The starting design is a 67-residue minibinder of three helices, set against a bacterial protein of the bifunctional nuclease family. The target sequence may represent just one domain.

Target: MHKVIVMGITFDSTNNSPVVILKDANNERILPIWIGPFEANSILMELEGIKTPRPMTHDLAKRIIHSLGAKVESVIINDIKDNTFYAQINLVTDGSTTAIDSRPSDAIAIAIRTSSPIYVADHVIAIGHITKDNQETKERVKEFINQLKPEDFINAEDDK

Starting binder: DEKEEAFRFYLRAYERARRALARATDGEDRERAERRLRKASAVLFIIKLGDDELIELLLENYRRFVQ

A model of the two together, with the target as the first chain:
Amino acid sequence: MHKVIVMGITFDSTNNSPVVILKDANNERILPIWIGPFEANSILMELEGIKTPRPMTHDLAKRIIHSLGAKVESVIINDIKDNTFYAQINLVTDGSTTAIDSRPSDAIAIAIRTSSPIYVADHVIAIGHITKDNQETKERVKEFINQLKPEDFINAEDDK
Amino acid sequence: DEKEEAFRFYLRAYERARRALARATDGEDRERAERRLRKASAVLFIIKLGDDELIELLLENYRRFVQ
Repeated sequence: MHKVIVMGITFDSTNNSPVVILKDANNERILPIWIGPFEANSILMELEGIKTPRPMTHDLAKRIIHSLGAKVESVIINDIKDNTFYAQINLVTDGSTTAIDSRPSDAIAIAIRTSSPIYVADHVIAIGHITKDNQETKERVKEFINQLKPEDFINAEDDK
Repeated sequence: DEKEEAFRFYLRAYERARRALARATDGEDRERAERRLRKASAVLFIIKLGDDELIELLLENYRRFVQ
């Protein structure tokens, strides 16, 4: 298994979809995982330390886990089938462990909120990883950059 | 020096989007701030990757955006 770090959220211009970027802690391999916009927002808010007036779903999930006396031991991105990634959340209580099937986006969102390690199975990173030399992925990033507009960064309300 | 100026431009956009999100009082303002935050965050992440060609494209955008 490979320990990974969440590097951030980016956009795939081809699918107009958010992508969470995981990096192997010990090398330059990068695993992109396409996720939904609500889950991407949840991950981004926690990565940036932004608190919301209402708890997000993943905040509630953390509270439920802890209120039952469990802790998140780890999260594993444990499979890929038909271009779909699968994850499990490993919970521990006194004397026992439980693995909960989860979407990668939900598992990652919970892991960062609980400061829990994220792992990727060997076959998943072998199939799904990219290197910085992957030309197809680089072309997708170029298209995202080419679609950026001034109004994405500037507006009249911010021009004081 | 131009790379640093562009980085600061995108960083300021990120910080403004964070503040706008924290202050948002309705759904339209919130959604707009979230979109801007996601795009600014993605740009800063691309800069962290360190690919010279991608960074040059971001500089070209910066030049167009501040003209």

The binder's second helix crosses the target's strand residues Met7 to Phe11 and its helical residues Leu44 and Phe144. The first helix leans on target Phe153 and the region around Glu48, while the third follows the target from Lys138 to Pro150. Every structure and binding outcome here comes from computation, not experiment. Each candidate carries swaps made in the parent, the best binder so far.

## Candidate 1

What happens on changing phenylalanine 9 to tryptophan in the first helix and arginine 38 to leucine in the second?

Prediction: Computed binding goes up, and this becomes the parent. Trp9 keeps the old ring's contacts with target Phe153 and Ile154. Leu38 rests against target Pro37 and Ala40, whereas the arginine lay along Phe11 and Leu44. A compact, uncharged side chain may suit this nonpolar patch, though either swap could be responsible.

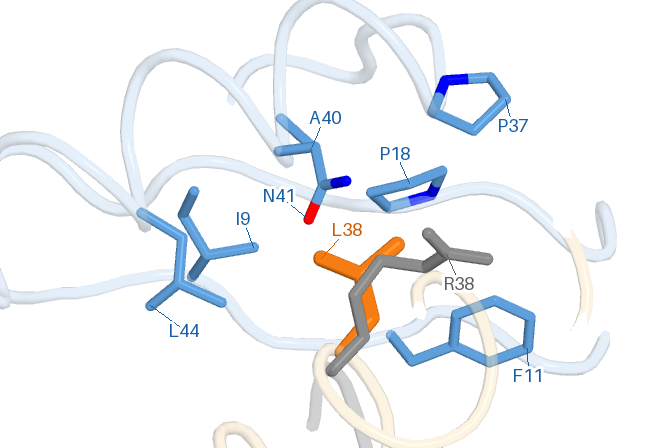
Arginine 38 to leucine near target Phe11, Pro37, Ala40 and Leu44, with the old side chain gray, the new one orange and target residues blue. Only one of the repeated predictions is pictured each time, with dashes for its possible hydrogen bonds; the text follows the consensus of the predictions, so the two can differ.

## Candidate 2

How does the binder fare with arginine 16 to tyrosine and phenylalanine 65 to threonine, in its first and third helices?

Prediction: Computed binding holds about level, so the parent stays. Tyr16 trades a hydrogen bond to the target's Phe153 backbone for contact with Ile154. Phe65 spanned target Leu148, Lys149, Pro150 and Phe153, but the small threonine reaches only Pro150. New contacts from binder Lys39 and Val43 to target Phe144 may compensate.

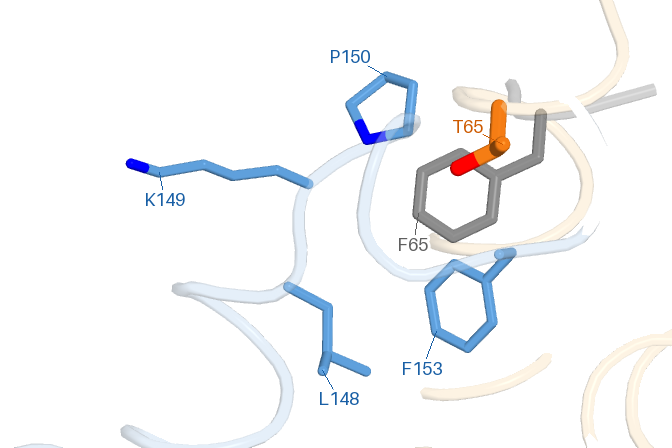
Phenylalanine 65 to threonine beside target Leu148, Lys149, Pro150 and Phe153.

## Candidate 3

What follows from phenylalanine 45 to leucine in the second helix, with leucine 54 to histidine in the third?

Prediction: Predicted binding is much the same, and neither swap is kept. Leu45 still covers target Met7, Gly8 and Ile21, exchanging Thr10 for Ile9, so it may be an adequate nonpolar substitute. His54 loses target Lys142 but hydrogen-bonds to the Lys138 backbone.

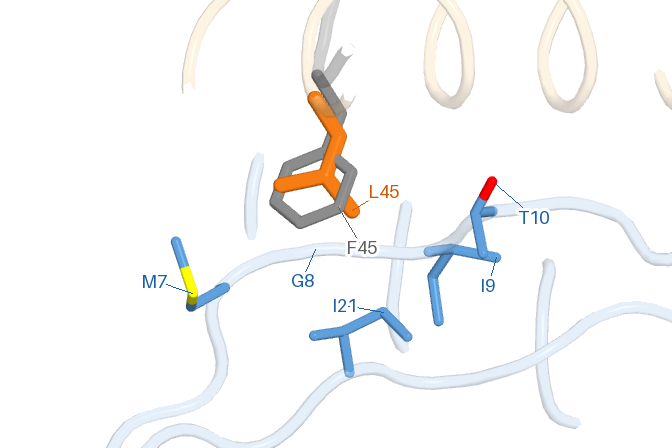
Phenylalanine 45 to leucine over target Met7, Gly8, Ile9, Thr10 and Ile21.

## Candidate 4

What is the effect of lysine 39 to leucine, serine 41 to asparagine and glutamate 53 to aspartate?

Prediction: Predicted binding is stronger, and all three swaps carry forward. In the second helix, Leu39 gives up a salt bridge with target Asp152 and contact with Leu148, but meets the rings of Phe11 and Phe144. Asn41 stays against target Leu44 and adds a hydrogen bond to the Ile9 backbone. In the third helix, the shorter Asp53 keeps a salt bridge to target Lys138 and loses the one to Lys142. Nonpolar burial and the new hydrogen bond are plausible contributors, though neither is tested alone.

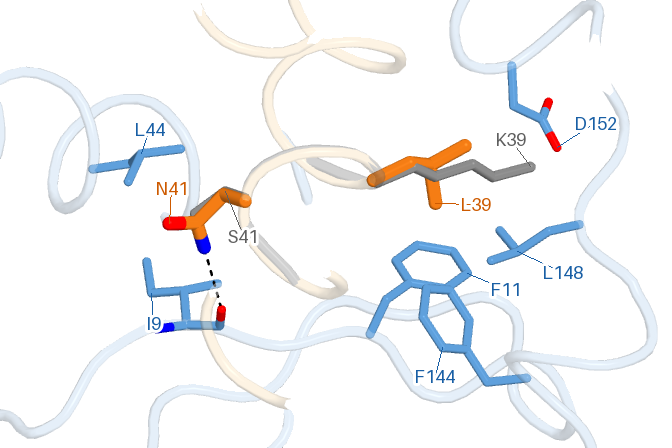
Lysine 39 to leucine and serine 41 to asparagine among target Ile9, Phe11, Leu44, Phe144 and Asp152.

## Candidate 5

What does leucine 54 to aspartate do by itself in the third helix?

Prediction: Computed binding goes up, making this the parent. The leucine touched target Lys138, Val141, Lys142 and Ile145, while the aspartate retains only Ile145. Binder Asp51 and Asp53 also lose their salt bridges to target Lys138, although binder Val43 gains target Phe144. A negative charge may suit the nearby lysines, but the contacts do not readily explain the gain.

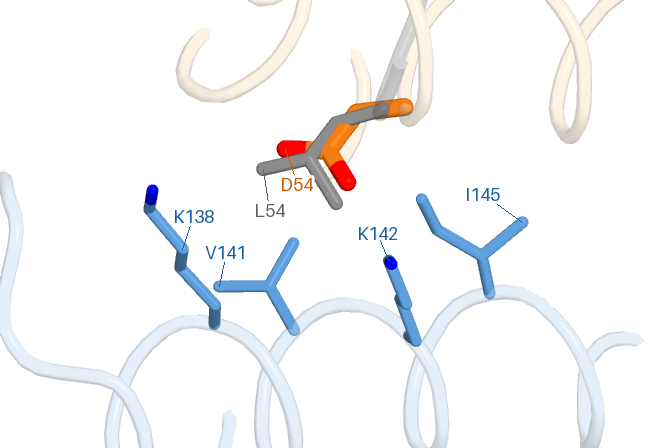
Leucine 54 to aspartate beside target Lys138, Val141, Lys142 and Ile145.

## Candidate 6

How do aspartate 29 to phenylalanine and leucine 39 to phenylalanine play out in the second helix?

Prediction: There is little change in computed binding, and the parent stands. Position 29 only grazes the target's tail with either side chain. Phe39 keeps the leucine's contacts with target Phe11, Phe144 and Asp152 and adds Leu148. The site seems to have room for a ring without needing one.

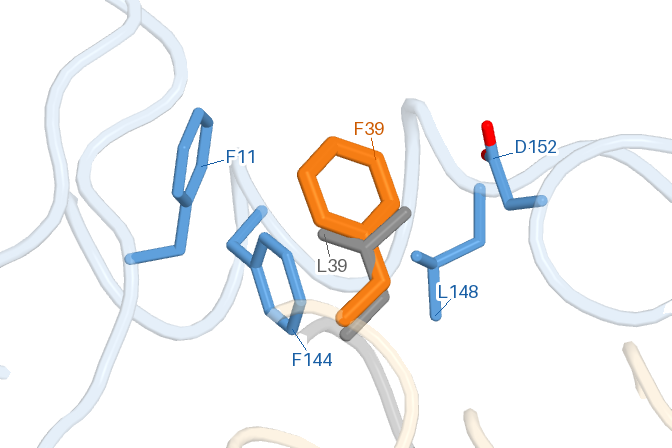
Leucine 39 to phenylalanine among target Phe11, Phe144, Leu148 and Asp152.

## Candidate 7

What comes of phenylalanine 45 to methionine together with leucine 58 to threonine?

Prediction: Predicted binding is much weaker, and both swaps are dropped. Met45 keeps target Met7 and Gly8 and gains Ile9, but loses Thr10 and Ile21. In the third helix, Thr58 still touches target Ile145, though with a smaller, more polar side chain. Losing Ile21, which both phenylalanine and leucine reach from position 45, may matter, but the threonine could share the cost.

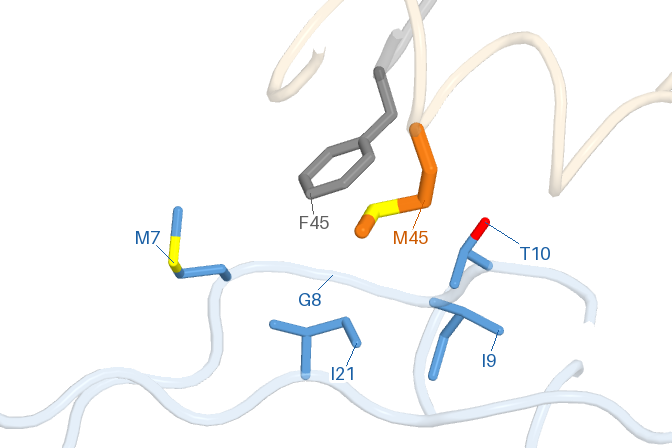
Phenylalanine 45 to methionine over target Met7, Gly8, Ile9, Thr10 and Ile21.

## Candidate 8

What happens with just leucine 37 to methionine in the second helix?

Prediction: Computed binding goes down sharply, so the parent stays. Leu37 sat against the nonpolar target Leu44, whereas Met37 meets the polar Asn41. Contacts along the binder's first helix shift too. Leucine's particular shape may help seat the binder, which an equally nonpolar but unbranched chain need not do.

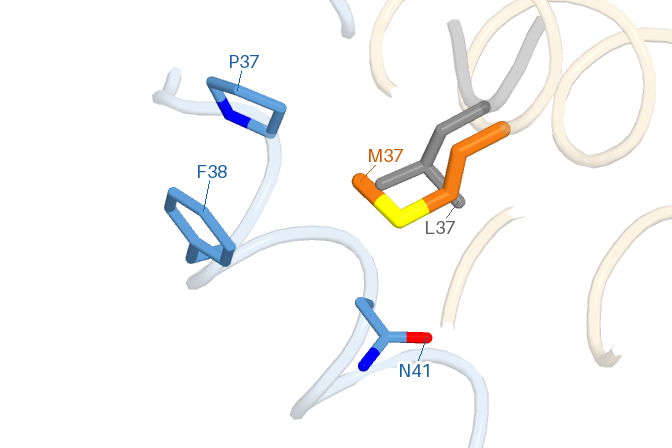
Leucine 37 to methionine near target Pro37, Phe38 and Asn41, with the old binder laid onto the new pose.

## Candidate 9

How does the binder respond to leucine 21 to phenylalanine, glutamate 34 to methionine and phenylalanine 45 to methionine?

Prediction: Predicted binding is weaker, and the candidate is set aside. In the first helix, Phe21 adds target Leu44 and Ile50 to the existing Met45 contact. In the second, Met34 extends from target Asn41 to Pro37 and Ala40. Binder Met45, however, keeps only target Gly8, losing Met7, Thr10 and Ile21. Poorer coverage of these strands may outweigh the added contacts.

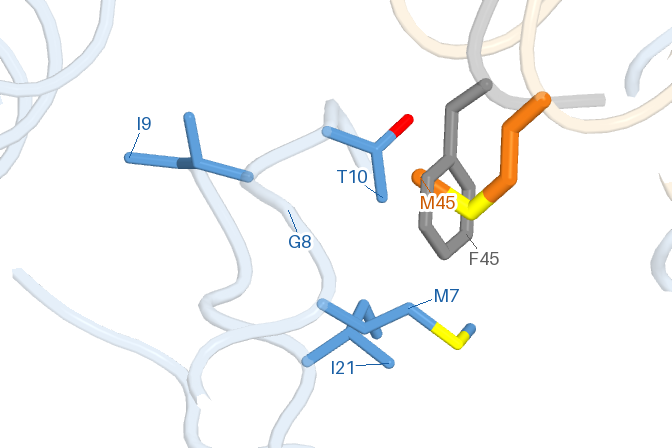
Phenylalanine 45 to methionine beside target Met7, Gly8, Ile9, Thr10 and Ile21.

## Candidate 10

What results from one swap in each helix: arginine 18 to lysine, leucine 39 to isoleucine and phenylalanine 65 to glutamine?

Prediction: Computed binding goes down a long way, and none is kept. Lys18 preserves the contact with target Ile50. Ile39 touches target Asp152 and Phe153 but loses Phe11 and Phe144, while Gln65 loses target Leu148 and Lys149. Since candidate 2 tolerates a polar residue at 65, suspicion falls on isoleucine, whose branch near the backbone may hinder its reach.

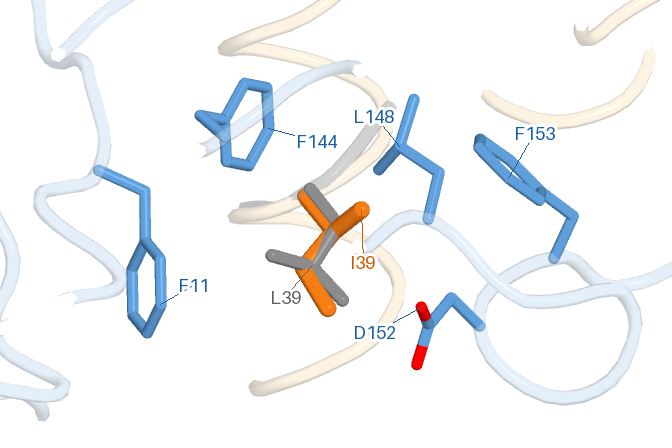
Leucine 39 to isoleucine among target Phe11, Phe144, Asp152 and Phe153.

## Candidate 11

What if the second helix takes glutamate 34 to methionine, asparagine 41 to glutamine and alanine 42 to glycine?

Prediction: Predicted binding is weaker, leaving the parent in place. Met34 still touches target Asn41. Gln41 keeps the hydrogen bond to the target's Ile9 backbone but loses Leu44. Without alanine's methyl group, Gly42 scarcely reaches target Thr10 and Phe144. Glycine also tends to loosen helices, so both packing and rigidity may suffer.

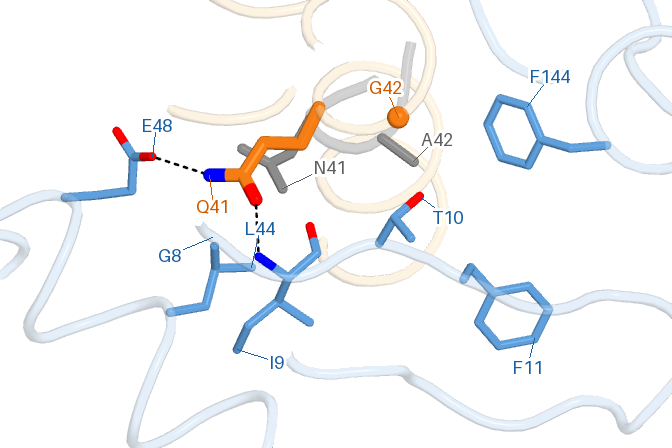
Asparagine 41 to glutamine and alanine 42 to glycine near target Ile9, Thr10, Leu44 and Phe144.

## Candidate 12

What do arginine 30 to histidine and arginine 36 to alanine do in the second helix?

Prediction: Computed binding goes up, and this is the new parent. Position 30 has no lasting target contact before or after. Ala36 keeps target Ile154 but gives up the arginine's contact with Asp152 and hydrogen bond to the Glu151 backbone. A smaller side chain might let the target's loop settle more easily, but the contacts offer no clear explanation and the swaps are not separated.

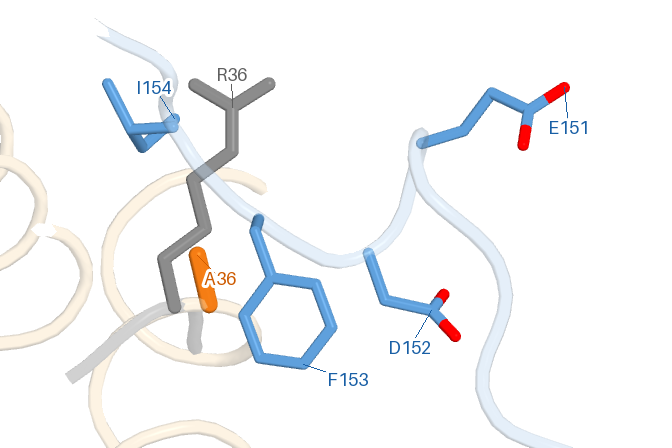
Arginine 36 to alanine beside target Glu151, Asp152, Phe153 and Ile154.

## Candidate 13

What is the outcome of leucine 49 to tyrosine with phenylalanine 65 to tryptophan?

Prediction: Predicted binding stays about the same, and so does the parent. At the end of the second helix, Tyr49 rests on target Met7, which the leucine only brushed. Trp65 covers target Leu148, Lys149, Pro150 and Phe153, just as phenylalanine did. The extra bulk appears to fit without adding much.

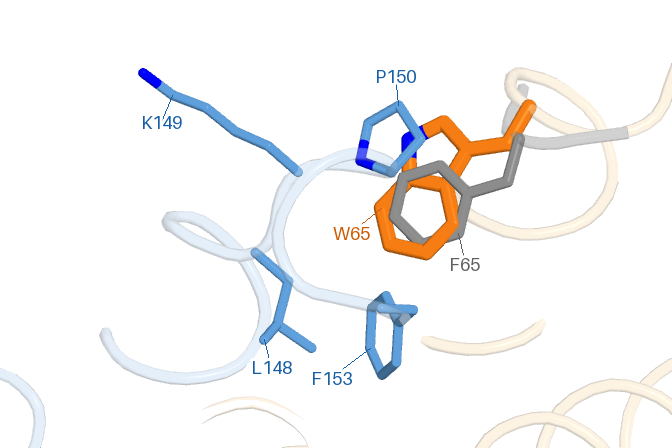
Phenylalanine 65 to tryptophan against target Leu148, Lys149, Pro150 and Phe153.

## Candidate 14

How do alanine 42 to glycine, aspartate 51 to glutamate and phenylalanine 65 to tryptophan fare together?

Prediction: Predicted binding is far weaker, and the swaps are discarded. Gly42 loses alanine's close fit against target Thr10, Phe11 and Phe144. Loop position 51 stays clear of the target, and Trp65 keeps the same neighbors. Glycine is the likeliest cause, echoing candidate 11, and new salt bridges from binder Asp53 and Asp54 to target Lys142 do not make up the loss.

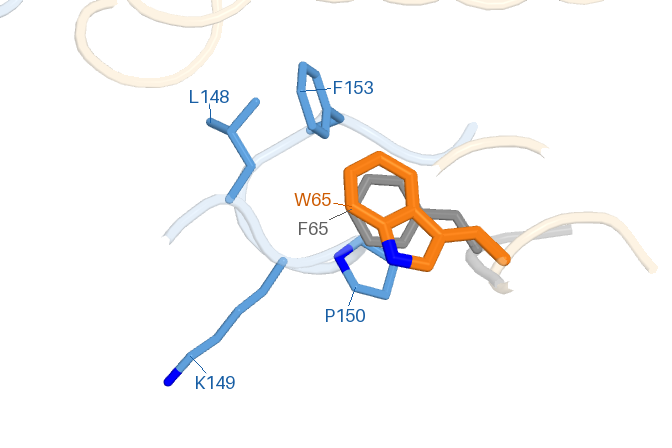
Phenylalanine 65 to tryptophan near target Leu148, Lys149, Pro150 and Phe153.

## Candidate 15

What follows from arginine 35 to serine, leucine 37 to phenylalanine and leucine 49 to methionine, all in the second helix?

Prediction: Computed binding goes down steeply, so the parent remains. The short Ser35 loses arginine's hydrogen bond to target Asn16. Phe37 presses on target Leu44 and Ile50, where this parent's leucine only skims the surface, and Met49 gains target Met7. The lost bond or a poor fit at position 37, already sensitive in candidate 8, could be responsible.

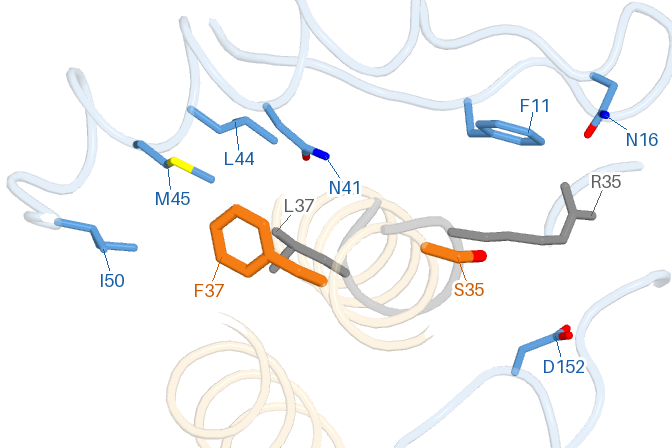
Leucine 37 to phenylalanine and arginine 35 to serine near target Asn16, Leu44, Met45 and Ile50.

## Candidate 16

What does tyrosine 14 to lysine do alone in the first helix?

Prediction: Predicted binding is much weaker, and the swap is rejected. The tyrosine lay lightly against target Leu44, Met45, Glu48 and Ile50. Lysine forms a salt bridge with Glu48, but binder Glu34 and Leu38 lose target Pro37, and binder Arg35 loses its bond to target Asn16. The ring may help position the helices in a way that a charge pair cannot.

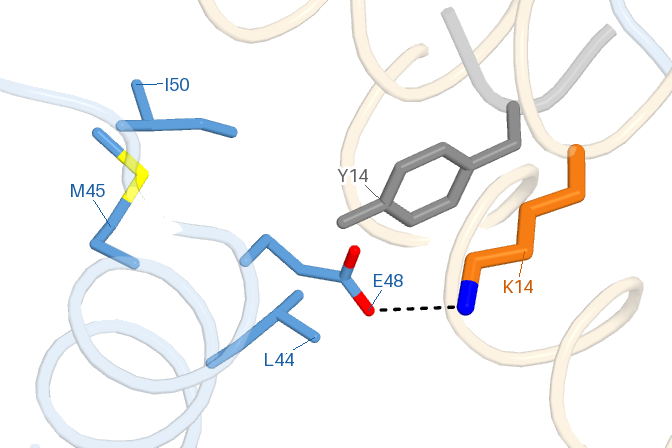
Tyrosine 14 to lysine beside target Leu44, Met45, Glu48 and Ile50.

## Candidate 17

What happens with phenylalanine 65 to tryptophan on its own?

Prediction: Computed binding is essentially unchanged, and the parent is retained. Either ring covers target Leu148, Lys149, Pro150 and Phe153. This suggests that the other swaps account for the drop in candidate 14.

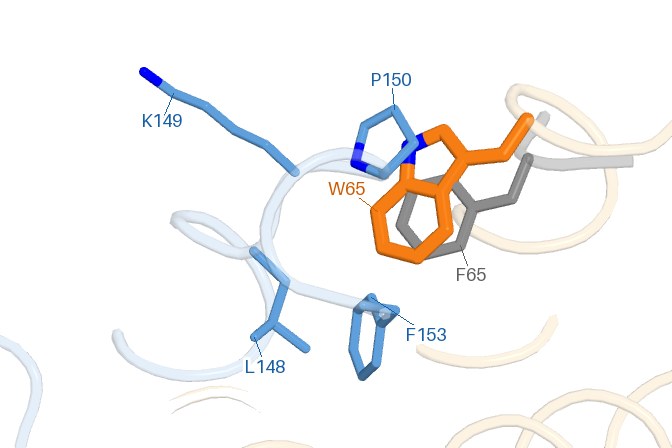
Phenylalanine 65 to tryptophan alongside target Leu148, Lys149, Pro150 and Phe153.

## The resulting design

Candidate 12 is the best overall, with a confidently modelled interface and far stronger predicted binding than the start. It carries the new residues Trp9, His30, Ala36, Leu38, Leu39, Asn41, Asp53 and Asp54.

Final binder: DEKEEAFRWYLRAYERARRALARATDGEDHERAERALLLANAVLFIIKLGDDDDIELLLENYRRFVQ

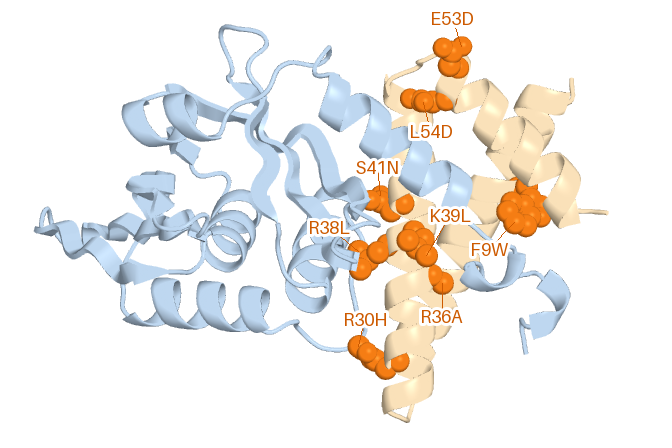
The whole final complex, with the target pale blue, the binder pale orange and side chains that differ from the start as orange spheres.

## What this target wants

The predictions favor a largely nonpolar second helix at the center of the interface. That means leucine or phenylalanine at binder position 39 against target Phe11 and Phe144, alanine at 42, and phenylalanine or leucine at 45 reaching target Ile21. Binder Val43 and Ile46 add to the cover over target Phe144. Around this core, binder Trp9, Tyr10, Ala13, Ala40 and Phe65 enclose target Phe153, and Leu57 and Leu58 meet target Ile145. Hydrogen bonds run from binder Asn41 and Asn61 to the target backbone, and from binder Arg35 to target Asn16.

Aspartate is favored over leucine at binder position 54, while either phenylalanine or tryptophan serves at 65. Leu38 and Ala36 belong to favorable combinations. Tyr14 and Leu37 are worth keeping despite their light contacts, since lysine at 14 and methionine at 37 each greatly weaken predicted binding. The predictions also caution against glycine at 42, methionine at 45, isoleucine at 39 and phenylalanine at 37, although these appear only alongside other swaps.